Editing a nanobody against a Methylophilus response regulatory domain

Target, a response regulatory domain-containing protein from Methylophilus: MNILIVEDDLDTREILSELLELQGHAIVTASEAHHALDILRQPSAIDLLITDVSLPGMSGIELAKISKTIQPAIGIMVCSGYGEQHCEALPFSVEWSQKPLEMDAFMAAIERFSGTRQ

Starting nanobody, numbered sequentially along its chain: QVQLQESGGGLVQAGGSLRLSCAASGSEFIYLTMGWYRQAPGKEREQVAGIKRSGRARYADSVKGRFTISRDNDTVYLQMNSLKPEDTAVYYCAALAVLRTGPITAFLYWGQGTQVTVSS

All structures and binding outcomes here were computed predictions, not measurements.

Trial 1 made the edit R100M in the binder's CDR3, where the arginine only grazed target M103 and D104. The edit was predicted to be neutral, and the parent sequence, the best design so far, stayed unchanged. Methionine grazed the same residues, suggesting that the positive charge had contributed little.

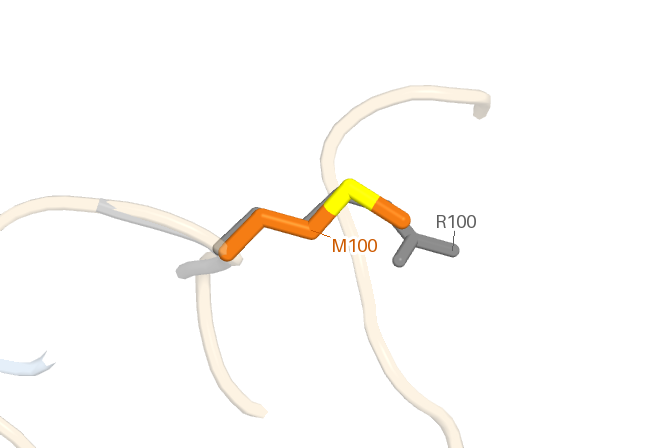
R100M, with no target residue near enough to draw; close-ups show old side chains in gray, new ones in orange and target residues in blue. These views use one predicted model apiece and draw its polar contacts as dashes; only those that persist from model to model count as bonds in the text.

Trial 2 combined R100Y and I104F in CDR3. Unlike the peripheral R100, I104 nestled against target L16, L19, L101, E102, M103 and F106, and formed a backbone hydrogen bond with L101. The variant ranked far lower and was dropped. It could not be placed confidently on the target. A rigid ring may have overfilled the largely hydrophobic site of I104, although the tyrosine could also have contributed.

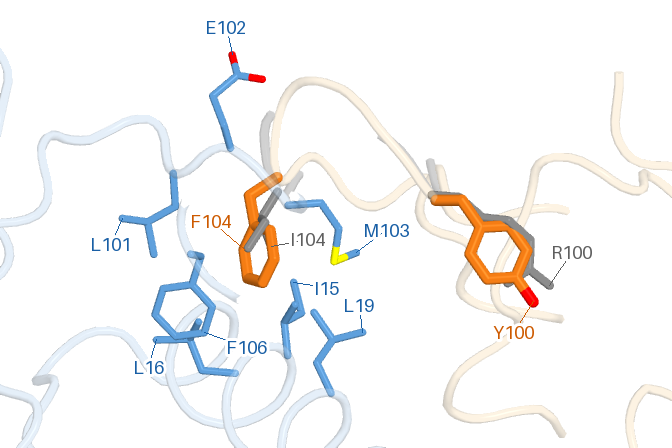
I104F and R100Y, with target I15, L16, L19, L101, E102, M103 and F106.

Trial 3 paired K52R in CDR2 with L99F in CDR3. K52 formed a salt bridge with target E14 and lay against E18, while L99 brushed target M103. Together the edits were predicted to be neutral, and neither was kept. R52 formed salt bridges with E14, E18 and E21, and F99 remained marginal. Arginine's broad charged group can span neighboring carboxylates, but the added contacts brought no net gain here.

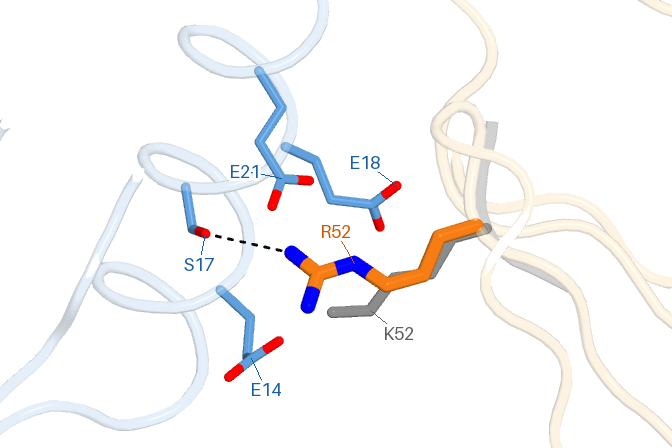
K52R, with target E14, S17, E18 and E21.

Trial 4 tested L32F in CDR1, where leucine rested on target I15 and E18. This ranked lower and was discarded. The phenylalanine also reached target L19. Binder L96 and V98 gained contact with target I15, and binder P103 with target P100, while binder A106 lost I15. The ring may have shifted CDR3 unfavorably, but the contacts alone did not explain the decline.

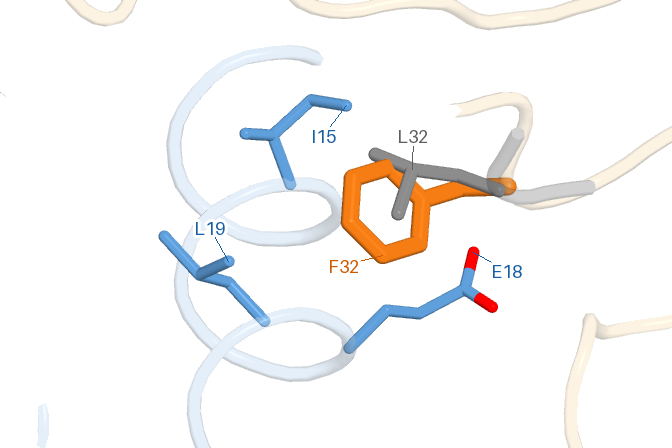
L32F, with target I15, E18 and L19.

Trial 5 introduced K52W and L96F, replacing the lysine paired with target E14 and a CDR3 leucine that skimmed target I15. The combination was predicted to be deleterious and was set aside. W52 still lay against target E18 but offered E14 only a hydrogen bond, and F96 grazed target D11. Losing a positive charge beside an acidic surface was a plausible cause, though the edits were not separated.

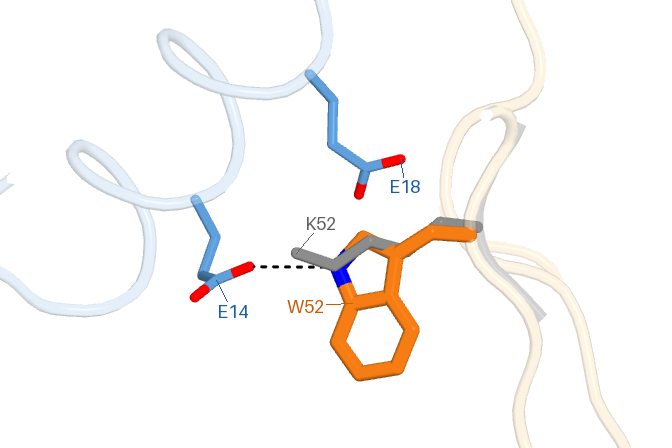
K52W, with target E14 and E18.

Trial 6 made K52R and R53K in CDR2. K52 faced target E14 and E18, while R53 made a backbone hydrogen bond to E18 and leaned on target L22. The variant ranked higher and became the parent sequence. R52 formed salt bridges with E14 and E21, hydrogen-bonded to target S17 and stayed against E18, and K53 preserved the old contacts. Binder S54 gained a hydrogen bond to E21, and binder V98 reached target I15. The wider polar network probably helped, but since K52R had brought no gain alongside L99F, the credit belonged to the pair.

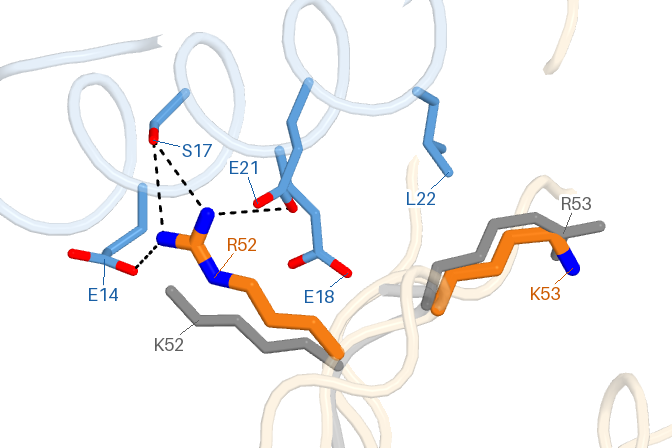
K52R and R53K, with target E14, S17, E18, E21 and L22.

Trial 7 added a hydroxyl group in CDR3 through F107Y, at a residue with no persistent target contact. The edit was predicted to be beneficial and was carried forward. The tyrosine made no lasting contact either, so the interface offered no explanation; an effect on the loop's own shape was one possibility.

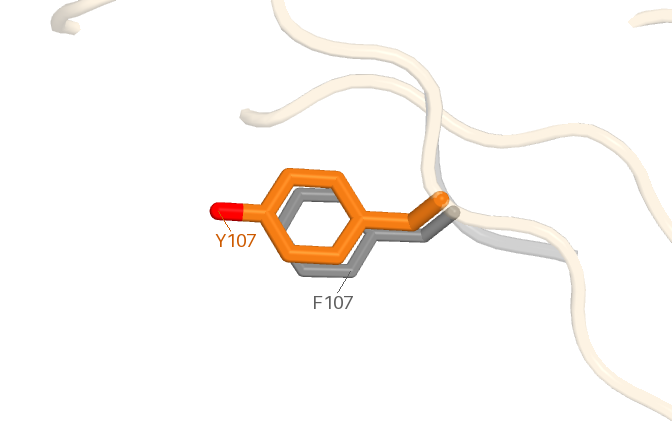
F107Y, with no target residue near enough to draw.

Trial 8 combined R56K in CDR2 with G102W in CDR3. R56 formed a salt bridge with target E21, and the backbone of G102 hydrogen-bonded to that of target M103. The pair was predicted to be strongly deleterious and was not kept. No reliable binding arrangement emerged. Because lysine preserved the charge, the likelier cause was a bulky side chain where the two backbones met.

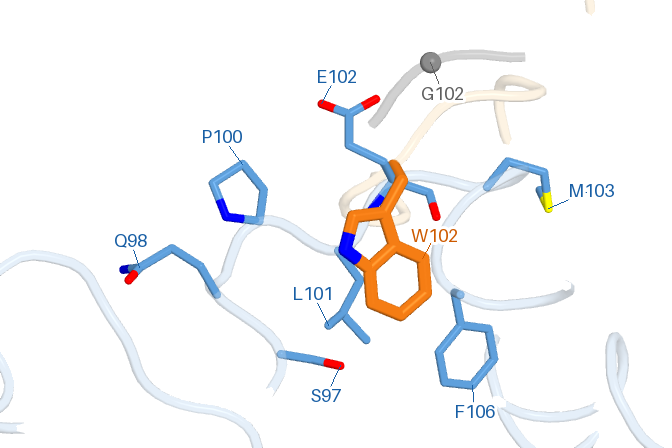
G102W, laid onto the earlier design's pose, with target S97, Q98, P100, L101, E102, M103 and F106.

Trial 9 paired Y31I in CDR1 with A106G in CDR3. Y31 had no stable contact with the target, while A106 by now rested on target D11 and I15. This design ranked higher, and both edits entered the parent sequence. I31 remained off the interface, G106 only brushed I15, and binder L96 lost its packing there. Reduced contact did not account for a gain. Glycine may have let the loop settle better, but either edit could have been responsible.

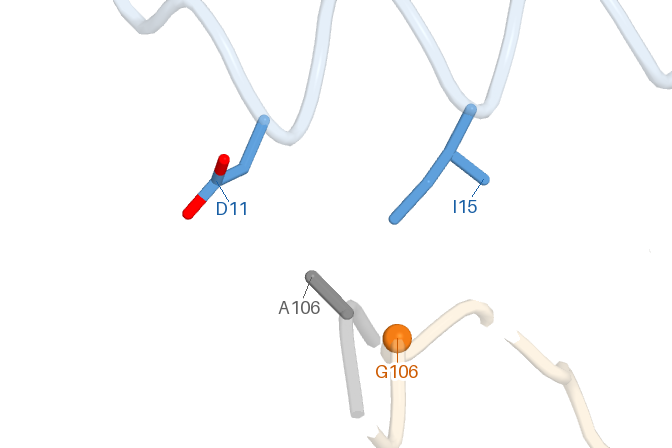
A106G, with target D11 and I15.

Trial 10 made R56T, replacing the CDR2 arginine paired with target E21. The predicted effect was neutral, so the parent sequence retained R56. Threonine scarcely reached E21. The salt bridge therefore appeared dispensable, perhaps because binder R52 and S54 already engaged that glutamate.

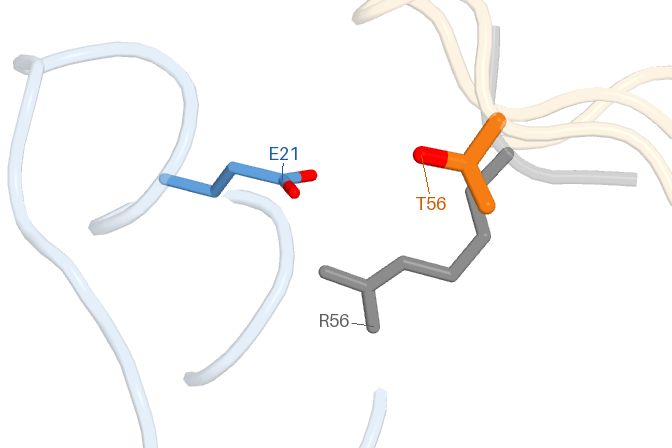
R56T, with target E21.

Trial 11 introduced R52N and P103G. R52 engaged target E14, S17, E18 and E21, and P103 in CDR3 lay against target E102. The variant ranked far lower and was discarded. N52 only grazed E18, binder K53 lost its backbone hydrogen bond to E18, and binder S54 lost E21. G103 made a backbone hydrogen bond to E102. The short, uncharged asparagine apparently could not sustain the CDR2 network, and removing proline may also have loosened CDR3.

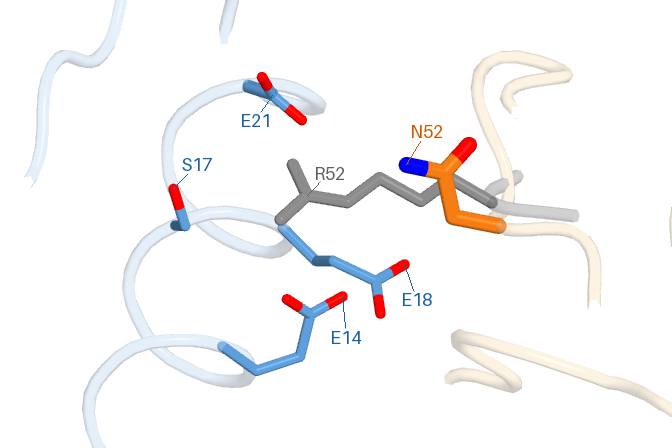
R52N, with target E14, S17, E18 and E21.

Trial 12 combined T33K with G102N. T33 in CDR1 hydrogen-bonded to target E18 through both backbone and side chain, and G102 paired with the backbone of target M103. The edits were predicted to be highly deleterious and were dropped. The complex could not be modelled with confidence. Either edit could have disrupted a close fit, since lysine is much longer than threonine and asparagine adds a side chain where there was none.

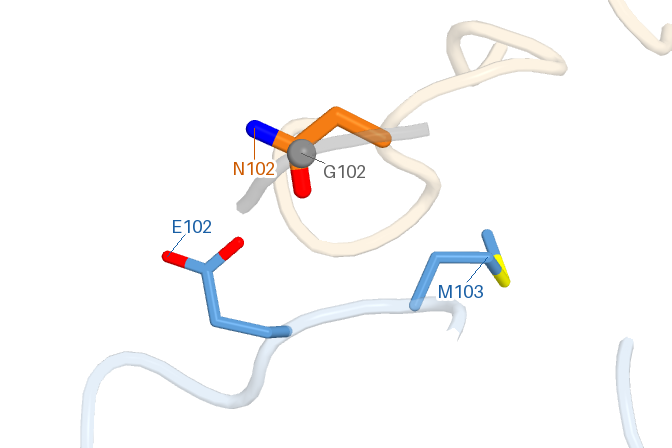
G102N, laid onto the earlier design's pose, with target E102 and M103.

Trial 13 made L99F and G102A in CDR3, where L99 skimmed target M103 and G102 bonded to its backbone. This variant ranked far below the parent sequence, which was retained. F99 had no lasting contact, and A102 lost the backbone bond and only brushed target E102, while binder P103 gained target P100. As L99F had been part of a neutral pair in trial 3, suspicion fell on the alanine. Even a methyl group may have disturbed the backbone geometry that glycine allowed.

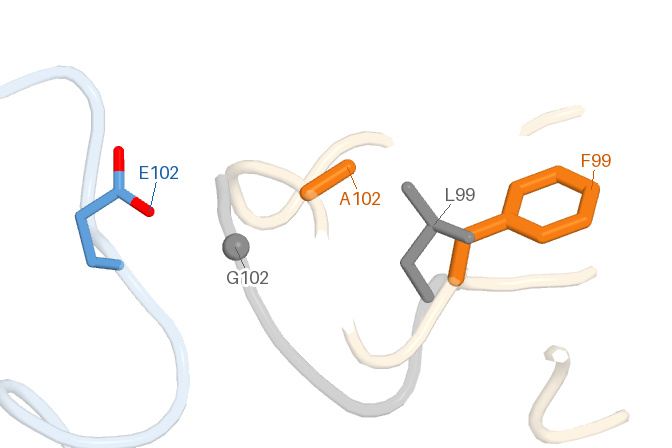
G102A and L99F, with target E102.

Trial 14 paired S54A with G102H. S54 lay against target E21 and hydrogen-bonded to it, and G102 held the backbone of target M103. A strongly deleterious effect was predicted, and neither edit was kept. A54 still touched E21 but had no hydroxyl to bond with it. H102 merely grazed target E102 and M103, and binder P103 again met target P100. Hydrogen bonds were lost in both loops, so both edits may have mattered.

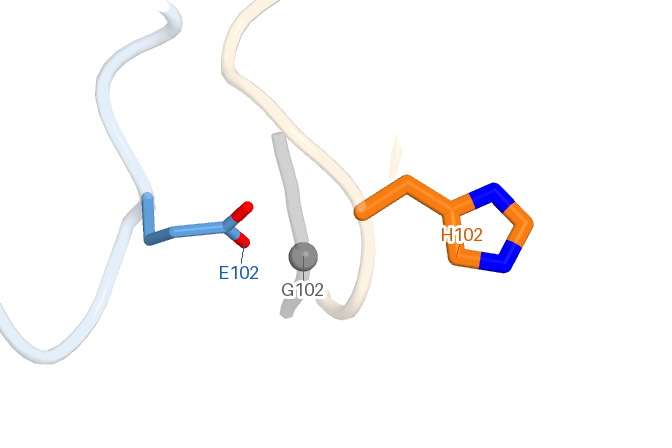
G102H, with target E102.

Trial 15 tested S54D with T101I. S54 hydrogen-bonded to target E21, and T101 in CDR3 lightly touched target M103 and D104. The design ranked lower and was set aside. D54 placed a negative charge beside E21, binder R52 lost its bonds to target E14 and S17, and I101 made no persistent contact. Repulsion between carboxylates probably unsettled CDR2, though a cost from the isoleucine could not be excluded.

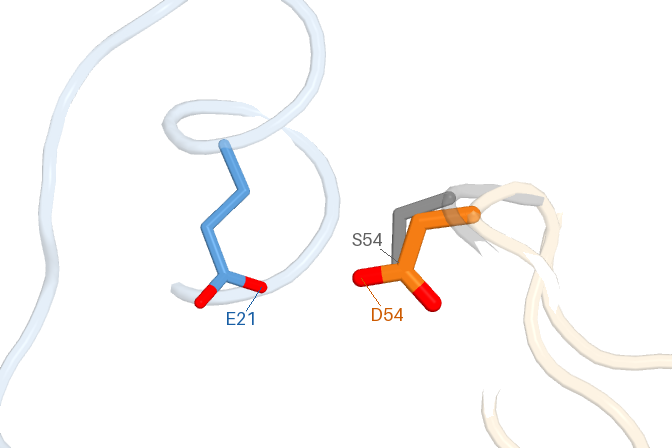
S54D, with target E21.

Trial 16 combined L96N with G102W, replacing a leucine at the edge of target I15 and the glycine bonded to target M103. The pair ranked far lower and was not carried forward. N96 had no stable contact, and W102 lay against target P100 and E102. Binder T101 took over the backbone bond to M103 and binder V98 reached I15, but binder I104 lost target L19. The loop seemed to have shifted to accommodate the ring, at some cost to the seating of I104.

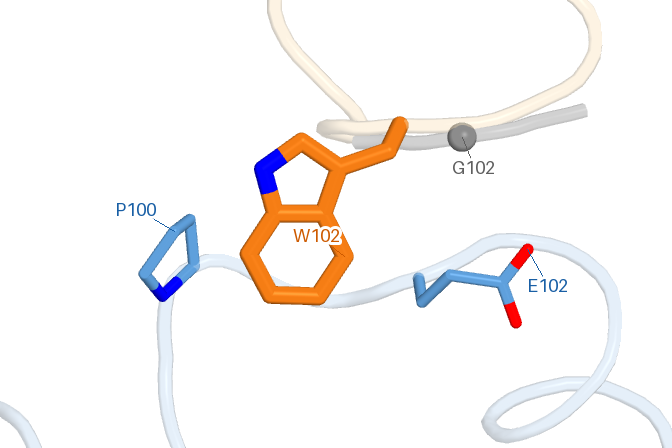
G102W, with target P100 and E102.

Trial 17 made R52K and K53R, reversing the edits of trial 6. R52 contacted target E14, S17, E18 and E21, and K53 contacted target E18 and L22. The reversal was predicted to be deleterious, so the parent sequence stood. K52 kept only its packing on E18, and binder S54 lost E21, whereas R53 made the same contacts as the lysine. This suggested that arginine's reach and hydrogen bonding mattered at position 52, beyond charge alone.

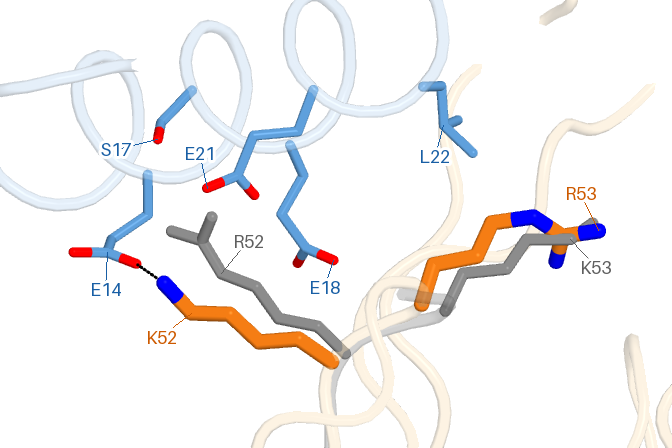
R52K and K53R, with target E14, S17, E18, E21 and L22.

Trial 18 introduced P103A and G106S in CDR3, where P103 rested on target E102 and G106 brushed target I15. The variant ranked lower and was discarded. A103 made a backbone hydrogen bond to E102, and both S106 and binder V98 settled against I15. These gains did not explain the result. The loop may have depended on proline's rigidity, glycine's freedom or both.

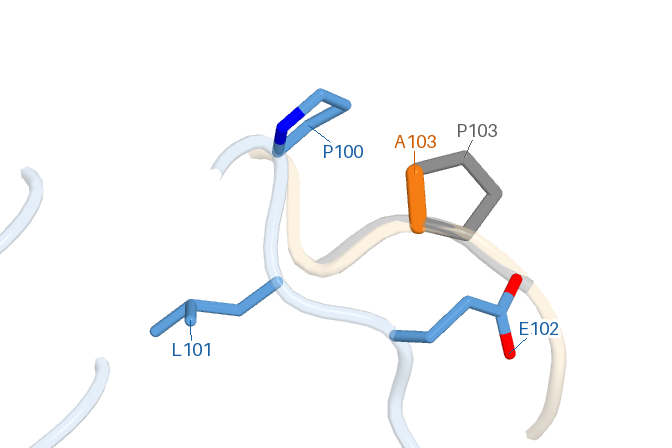
P103A, with target P100, L101 and E102.

Trial 19 paired R58L in CDR2 with G102D. R58 grazed target E14, and G102 paired with the backbone of target M103. The edits were predicted to be severely deleterious and were dropped. L58 had no lasting contact. D102 lay against target E102 and M103 and hydrogen-bonded to the M103 backbone, but its charge sat close to target E102 and D104. Binder L96 and V98 gained target I15 and binder P103 gained target P100, while binder I104 lost target L16. Repulsion probably compounded the loss of glycine.

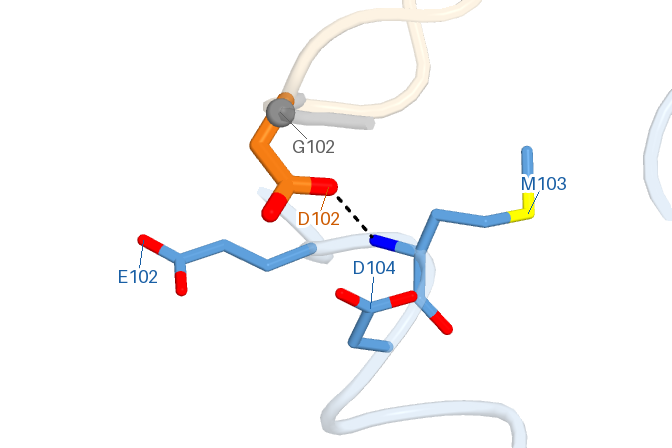
G102D, with target E102, M103 and D104.

The best design overall came from trial 9 and carried Y31I, K52R, R53K, A106G and F107Y. It ranked far higher than the starting nanobody, and its interface was predicted with confidence.

Final sequence: QVQLQESGGGLVQAGGSLRLSCAASGSEFIILTMGWYRQAPGKEREQVAGIRKSGRARYADSVKGRFTISRDNDTVYLQMNSLKPEDTAVYYCAALAVLRTGPITGYLYWGQGTQVTVSS

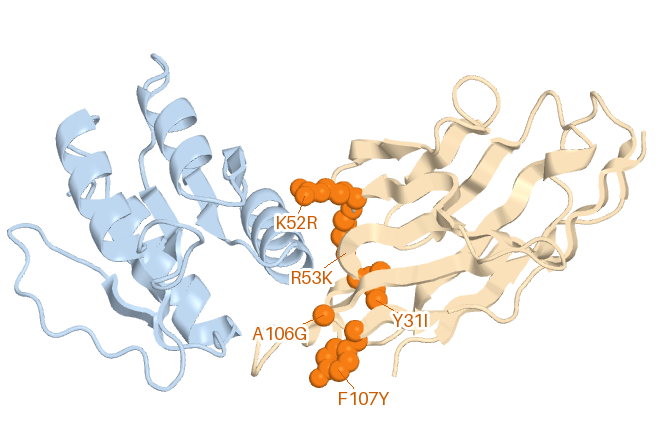
The final complex, with the target in pale blue, the binder in pale orange and side chains that differ from the start as orange spheres.

The predictions favored a binder that complemented an acidic helix and a neighboring hydrophobic site. Along the helix, they favored arginine at binder position 52, reaching target E14, S17, E18 and E21, paired with lysine at 53 against target L22. Small hydroxyl side chains at binder positions 33 and 54 supplied hydrogen bonds to E18 and E21, and leucine was preferred to phenylalanine at 32. In CDR3, the favored motif was G102, P103 and I104, which paired with the backbone of target L101 and M103 and set a branched aliphatic side chain against target L16, L19, M103 and F106.

Binder positions 56 and 100 tolerated an uncharged replacement, while I31, G106 and Y107 were favored for reasons the contacts did not reveal. The clearest thing to avoid was a side chain at binder position 102: every such variant ranked far lower, although each carried a second edit. The predictions also argued against variants with an aromatic ring at 104, no proline at 103, no positive charge at 52, or an acidic residue facing target E21, E102 or D104.